User: How does this 66-residue minibinder sit on its target, an immunoglobulin V-set domain-containing protein from Catarrhini?

Target: MGPLSASLLIFWNSPTTAQVTIEAQPTKVSEGKDVLLLVHNLPKNIAGYIWYKGQIMDLQHYITAYTTDTEMILFGPAYSGRETVYSNASLLIQSVTKNDTGSYTIQIIKRGHRTEGVTGHYTLY

Starting design: MKKLIEELIEKFEEYLKENPKYFKKPYSEDMLEIIFELFLYPNGLVKKVEENKEEIFEAIKKVFLQ

Modelled complex:
Amino acid sequence: MGPLSASLLIFWNSPTTAQVTIEAQPTKVSEGKDVLLLVHNLPKNIAGYIWYKGQIMDLQHYITAYTTDTEMILFGPAYSGRETVYSNASLLIQSVTKNDTGSYTIQIIKRGHRTEGVTGHYTLY
Amino acid sequence: MKKLIEELIEKFEEYLKENPKYFKKPYSEDMLEIIFELFLYPNGLVKKVEENKEEIFEAIKKVFLQ
Repeated sequence: MGPLSASLLIFWNSPTTAQVTIEAQPTKVSEGKDVLLLVHNLPKNIAGYIWYKGQIMDLQHYITAYTTDTEMILFGPAYSGRETVYSNASLLIQSVTKNDTGSYTIQIIKRGHRTEGVTGHYTLY
Repeated sequence: MKKLIEELIEKFEEYLKENPKYFKKPYSEDMLEIIFELFLYPNGLVKKVEENKEEIFEAIKKVFLQ
């Protein structure tokens, strides 16, 4: 139950991995209301964004994605019909339910130099 | 190396065919970037392809880009 465990896990997983920060608006959301997950410190030269439900970046947890070249929104197996991704990477979740609680992960896909991943995490309560 | 690339292209093609609902043609370059990440990450392939990732993706583009 110590505060040290999260910091240690981040260090282990990201010696070469950059992270963005995610801020929820509103900070606390009531069931039935909307929440916007804003993404800060986006890098340059982005091919797109992938949003996942949870911390696992796989197909089953893939909610939605945004392509920069075509400005298209793509939908994955975890898409509920209530999520919208924007060109600035933010994710709108409309009419939040208890099923929407838990972790969210964004993966930033950069063009070119691919030696390092860029991710962000947020836990909606 | 060439054998690894050929194997990954075959697996990537199979991945597209198994998930047609989510990976609809036509493919743009950025769309292929996204699908490639979805393909690599859960299968533990990121480290396996790390230093050759760019070469593998260029090969994928030659096969699948419209």

Model: Its second helix lies across the target's strands, with binder I34 and L38 against a hydrophobic patch around target I50. Binder S28, E29 and D30 hydrogen-bond to target loop residue D69. All structures and outcomes here are computed, with each verdict resting on a predicted interface score rather than an experiment.

User: What does L16I/P42T do?

Model: Binder L16, in helix 1, has no steady target contact, while P42, in helix 2, rests on target D58. The candidate scores above the start and becomes the parent sequence. I16 stays uninvolved, but T42 hydrogen-bonds to the target's L59 backbone. Threonine offers donors that proline lacks, a plausible reason, though neither mutation is isolated.

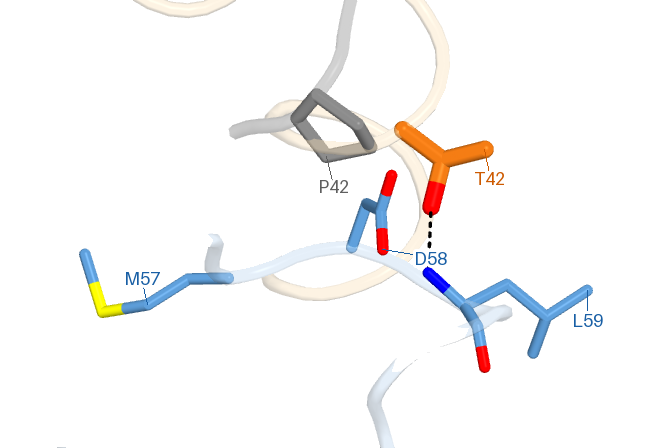
P42T beside target M57, D58 and L59, with the old side chain gray, the new one orange and target residues blue. Only one of the repeated predictions is pictured each time, with dashes for its possible hydrogen bonds; some don't hold up in repeat predictions, and the text doesn't count them.

User: And D30S/E54K?

Model: Binder D30 forms a salt bridge with target R111 but sits near the like-charged D69; binder E54, in helix 4, grazes target G112. The modelled interface improves, so both mutations join the parent sequence. S30 hydrogen-bonds to target D69, R111 and the A47 backbone, while K54 only brushes target H113. Relief of charge repulsion may contribute.

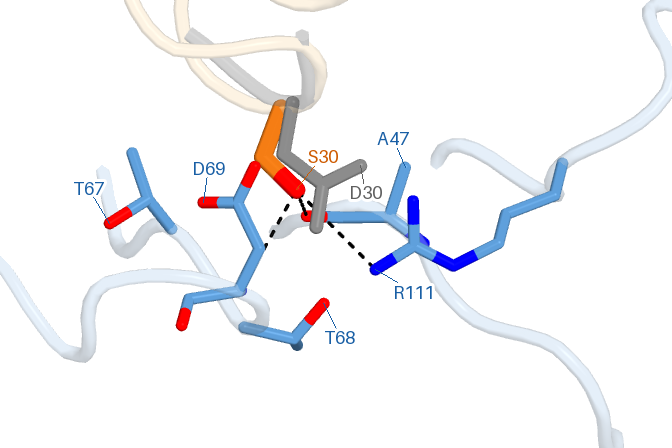
D30S among target A47, D69 and R111.

User: What about M31H/E37L?

Model: In helix 2, M31 touches target L74, and E37 hydrogen-bonds to target Q107 while lying against I109. This candidate is a poorer predicted binder. H31 and L37 keep the packing, but leucine cannot make the hydrogen bond, which may explain the drop.

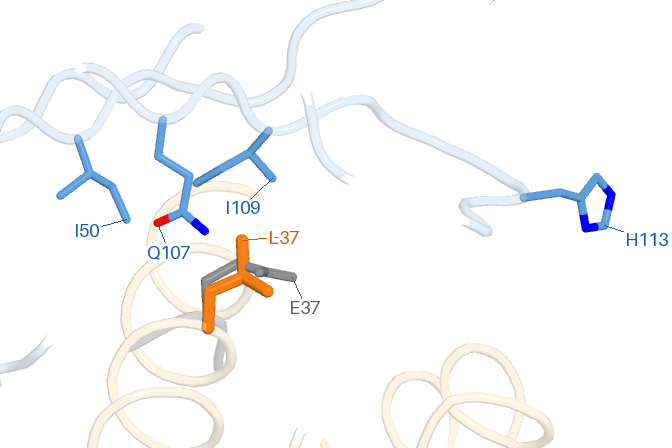
E37L near target Q107 and I109.

User: How does Y22F/I34V fare?

Model: Binder loop residue Y22 lies on target G76 and P77, and binder I34 nestles among target I50, A65, T67, L74 and I109. The pair is inferior by the score. F22 retains its contacts, whereas V34 reaches only I50 and I109, suggesting that valine underfills the patch.

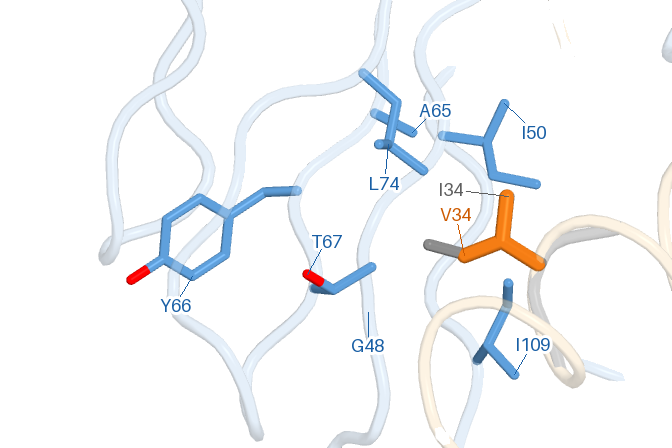
I34V among target I50, A65, T67, L74 and I109.

User: What happens with S30Y/E37V?

Model: Binder S30 bonds to target A47, D69 and R111, and binder E37 to target Q107. The modelled interface deteriorates sharply. Y30 still reaches D69 and R111, and V37 meets target I50 and I109, but the bonds to A47 and Q107 disappear. Extra packing apparently cannot replace them.

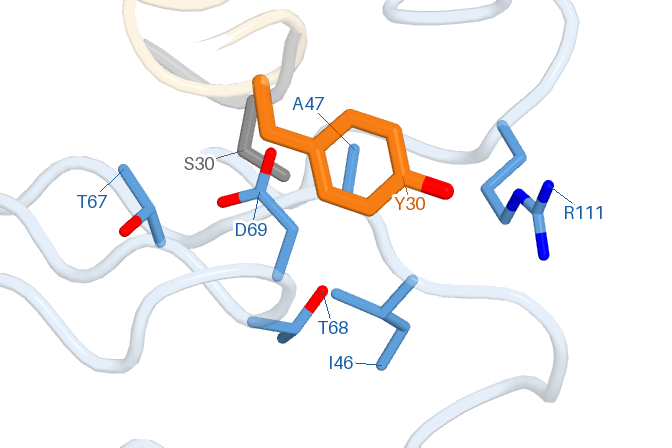
S30Y beside target A47, D69 and R111.

User: And M31V/I34F?

Model: Binder M31 and I34 both touch target L74, with I34 central to the hydrophobic patch. The candidate scores far below the parent sequence. No reliable placement emerges, so crowding by the phenylalanine ring is only a guess.

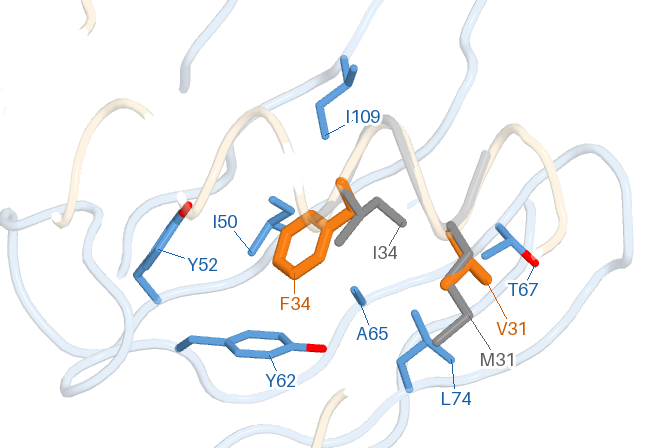
I34F and M31V, overlaid on the earlier pose, near target I50, A65 and L74.

User: What does E14K/Y41N change?

Model: Binder E14, in helix 1, has no lasting target contact; Y41, in helix 2, leans on target M57. The score is essentially unchanged. N41 still touches M57 and adds hydrogen bonds to its backbone and to target Y52 and Q107, perhaps just repaying the cost of shedding water. Neither mutation is kept.

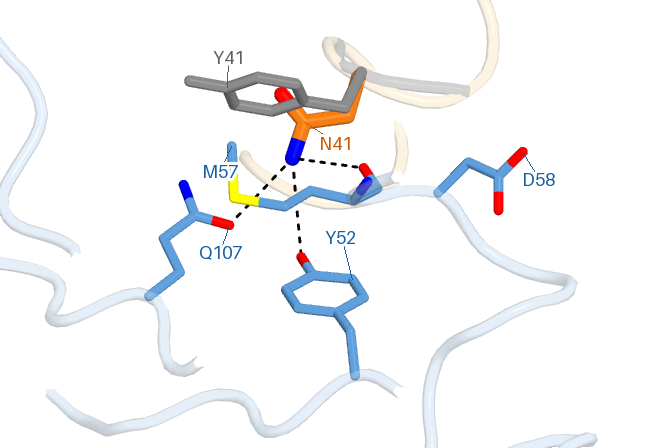
Y41N with target Y52, M57 and Q107.

User: How about S30V/F36Y?

Model: Binder S30 holds the polar network around target D69, while F36, in helix 2, makes no consistent target contact. This is a much poorer predicted binder, with no dependable pose. Losing the serine hydroxyl could matter, but F36Y may also contribute.

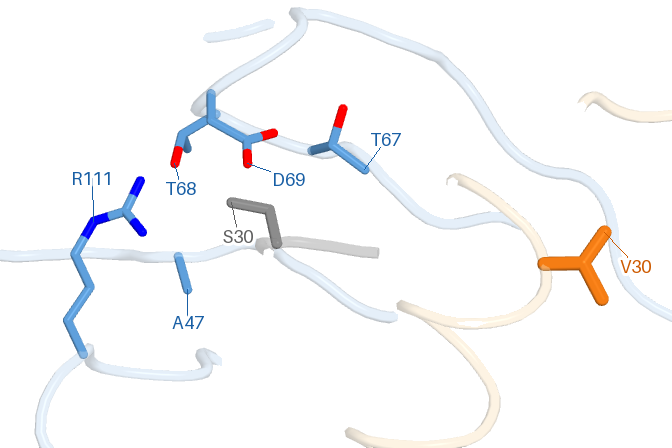
S30V, overlaid on the earlier pose, beside target A47, D69 and R111.

User: And S28N/Y41N?

Model: Binder loop residue S28 hydrogen-bonds to target D69, and binder Y41 touches target M57. The candidate scores below the parent sequence. N41 bonds as before, but N28 merely skims target T70 and M72, and binder E29 and S30 lose their backbone bonds to D69. Since Y41N appears tolerated alongside E14K, S28N is the likelier cause.

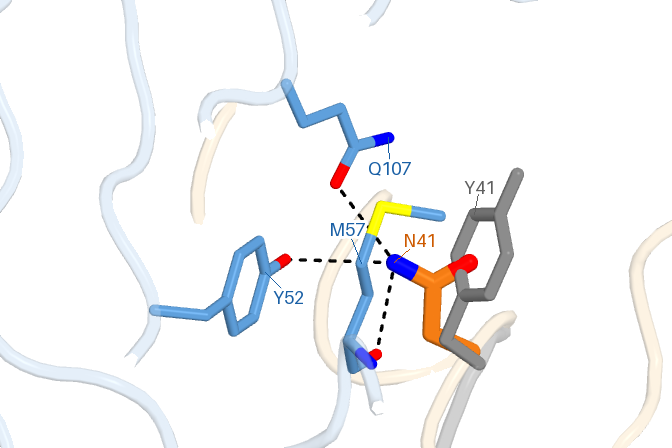
Y41N near target Y52, M57 and Q107.

User: What comes of I34R/F36M?

Model: Binder I34 covers the patch around target I50; binder F36 has no steady target partner. By the score, the result is far inferior. Its placement is uncertain, but burying arginine's charge among hydrophobic residues would probably be costly.

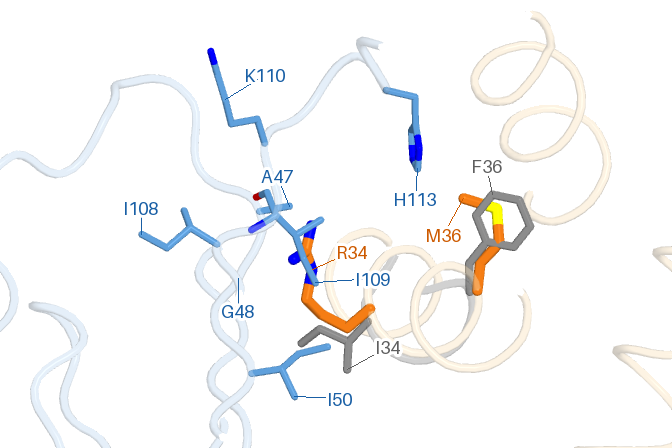
I34R and F36M, superimposed on the earlier pose, near target I50 and I109.

User: And Y15F/I34Y?

Model: Y15, in the parent sequence's first helix, touches target L59, and binder I34 sits on the strands. The candidate scores far lower and cannot be placed with confidence. Tyrosine may be too bulky for the space isoleucine fills.

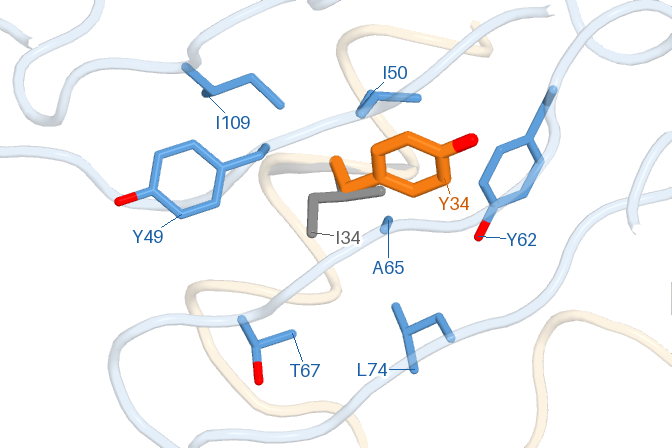
I34Y, laid onto the earlier pose, among target I50, A65 and L74.

User: What if Y15F comes with Y41N?

Model: These binder tyrosines touch target L59 and M57, respectively. Y15F/Y41N scores about level with the parent sequence, which stays. F15 preserves the L59 contact and N41 repeats its hydrogen bonds, pointing to I34Y as the previous candidate's problem.

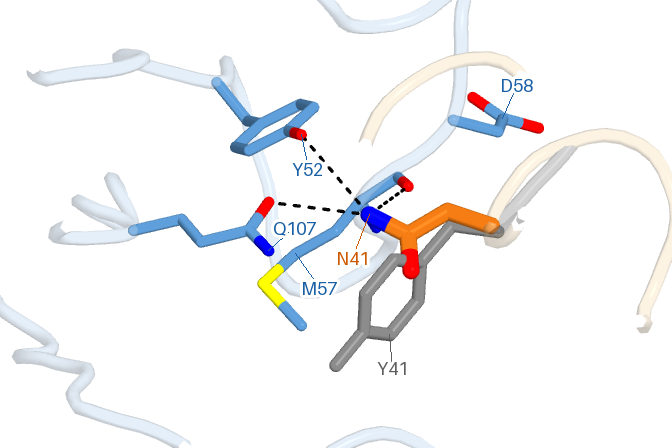
Y41N alongside target Y52, M57, D58 and Q107.

User: What does S30D/T42P do?

Model: Binder S30 and T42 bond to the backbones of target A47 and L59. With both reverted, the modelled interface deteriorates greatly. Those bonds vanish, and D30 again puts negative charge beside target D69. Because I16 and K54 remain, this supports the value of S30 and T42 as a pair, without separating them.

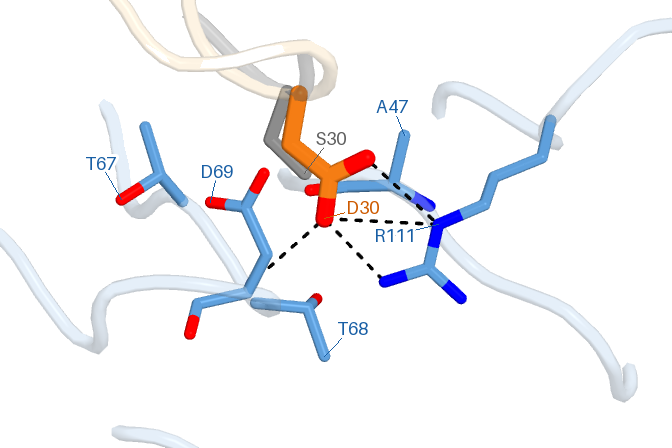
S30D next to target A47, D69 and R111.

User: How does F36Q/F57S turn out?

Model: Binder F36 has no regular target contact, while F57, in helix 4, rests against target H113. The candidate is a far poorer predicted binder. Q36 gains no partner, S57 hardly reaches H113, and binder I34 loses target I109, although binder E33 gains a salt bridge to target R111. These contacts scarcely explain so large a drop; the phenylalanines may support the binder's own fold.

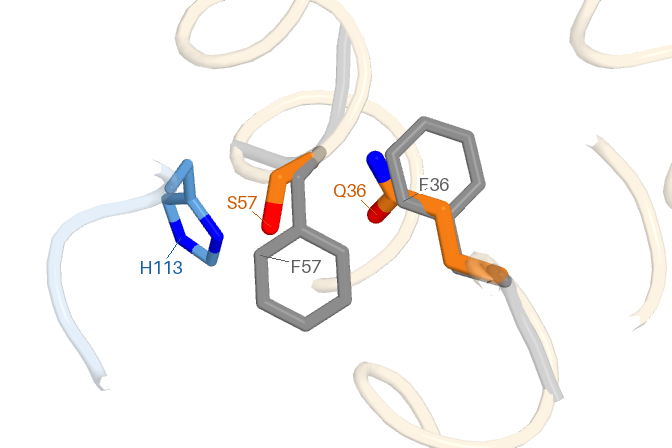
F57S and F36Q with target H113.

User: And I34W/F57H?

Model: Binder I34 occupies the hydrophobic patch, and binder F57 meets target H113. The score falls far below the parent sequence's, and no trustworthy pose results. Tryptophan plausibly overfills the site, consistent with the other aromatics there, though F57H could share responsibility.

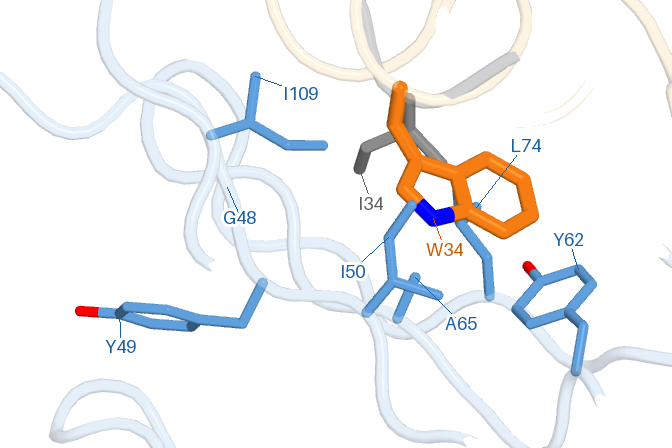
I34W, overlaid on the earlier pose, near target I50, Y62 and L74.

User: What about S30F/E37N?

Model: Binder S30 bonds around target D69, and binder E37 to target Q107. This candidate is greatly inferior by the score. The pose shifts, with F30 lying against target I50 and its neighbours, and N37 bonding to the target's L8 backbone. Losing both polar anchors probably lets the helix slide.

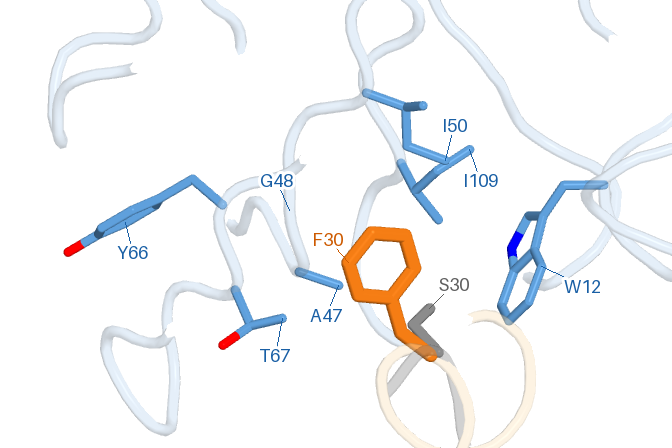
S30F near target A47, I50, T67 and I109, with the old binder laid onto the new pose.

User: What follows from E33N/F57T?

Model: Binder E33, in helix 2, touches target A47 and hydrogen-bonds to target H113, which binder F57 also contacts. The modelled interface deteriorates. N33 only grazes target A47 and I109, and T57 has no stable contact, so releasing H113 is a likely cost.

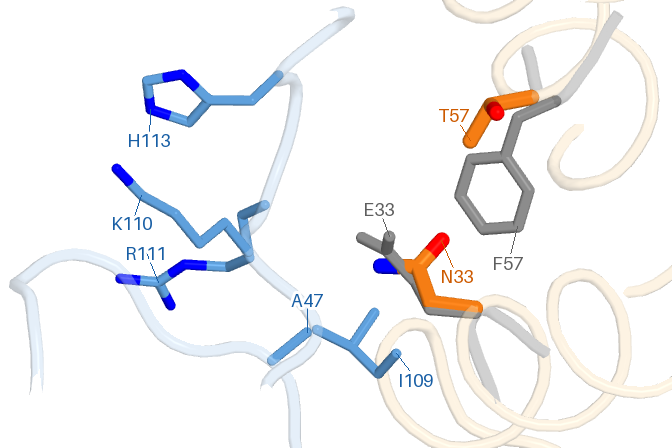
E33N and F57T near target A47, I109 and H113.

User: And E13D/Y41N?

Model: Binder E13, in helix 1, lacks a steady target partner, and binder Y41 lies on target M57. The score holds about even, and neither mutation is carried forward. D13 stays off the interface, while N41 again bonds to target Y52, M57 and Q107 without evident benefit.

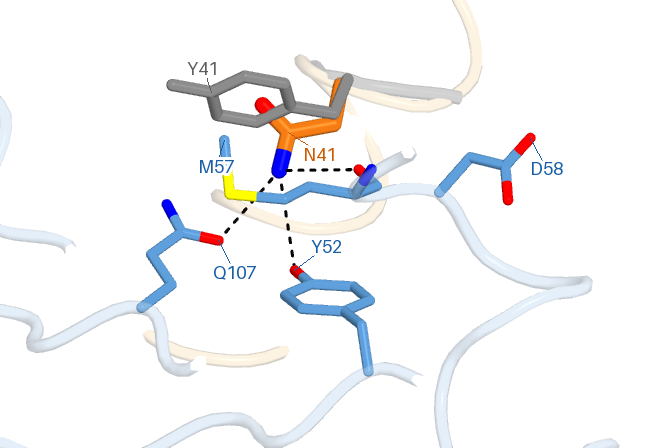
Y41N amid target Y52, M57 and Q107.

User: Which design is best overall, and what does this target want?

Model: The design carrying L16I/D30S/P42T/E54K scores far above the start and has a confidently predicted interface.

Final design: MKKLIEELIEKFEEYIKENPKYFKKPYSESMLEIIFELFLYTNGLVKKVEENKKEIFEAIKKVFLQ

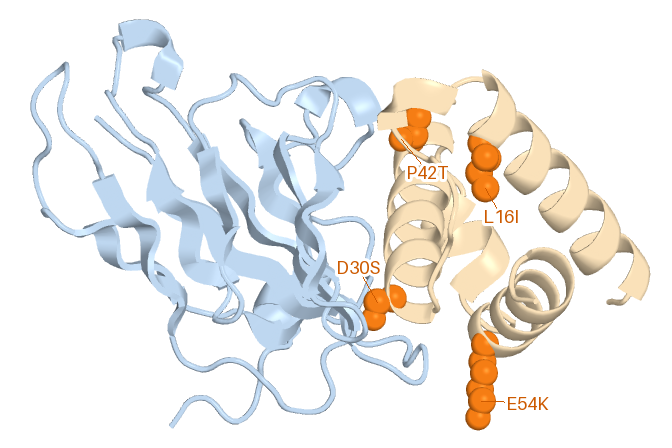
The whole final complex, with the target pale blue, the binder pale orange and the side chains changed by L16I/D30S/P42T/E54K as orange spheres.

The predictions favor a second helix with a hydrophobic centre and polar anchors, although paired mutations make each position's role an inference. Binder position 34 suits isoleucine, flanked on the target's strands by M31 and L38, the latter never varied. Small, neutral serines at binder 28 and 30 suit the target's D69 loop. Binder E37 and T42 supply hydrogen bonds to target Q107 and L59, while binder E33 and an aromatic F57 hold target H113. Position 41 accepts tyrosine or asparagine, so extra hydrogen bonds need not help.

On the binder, the predictions disfavor acidic or hydrophobic residues at 30, smaller, aromatic or charged residues at 34, giving up the hydrogen bonds of S28 or E37, and replacing F36 and F57 together with polar side chains.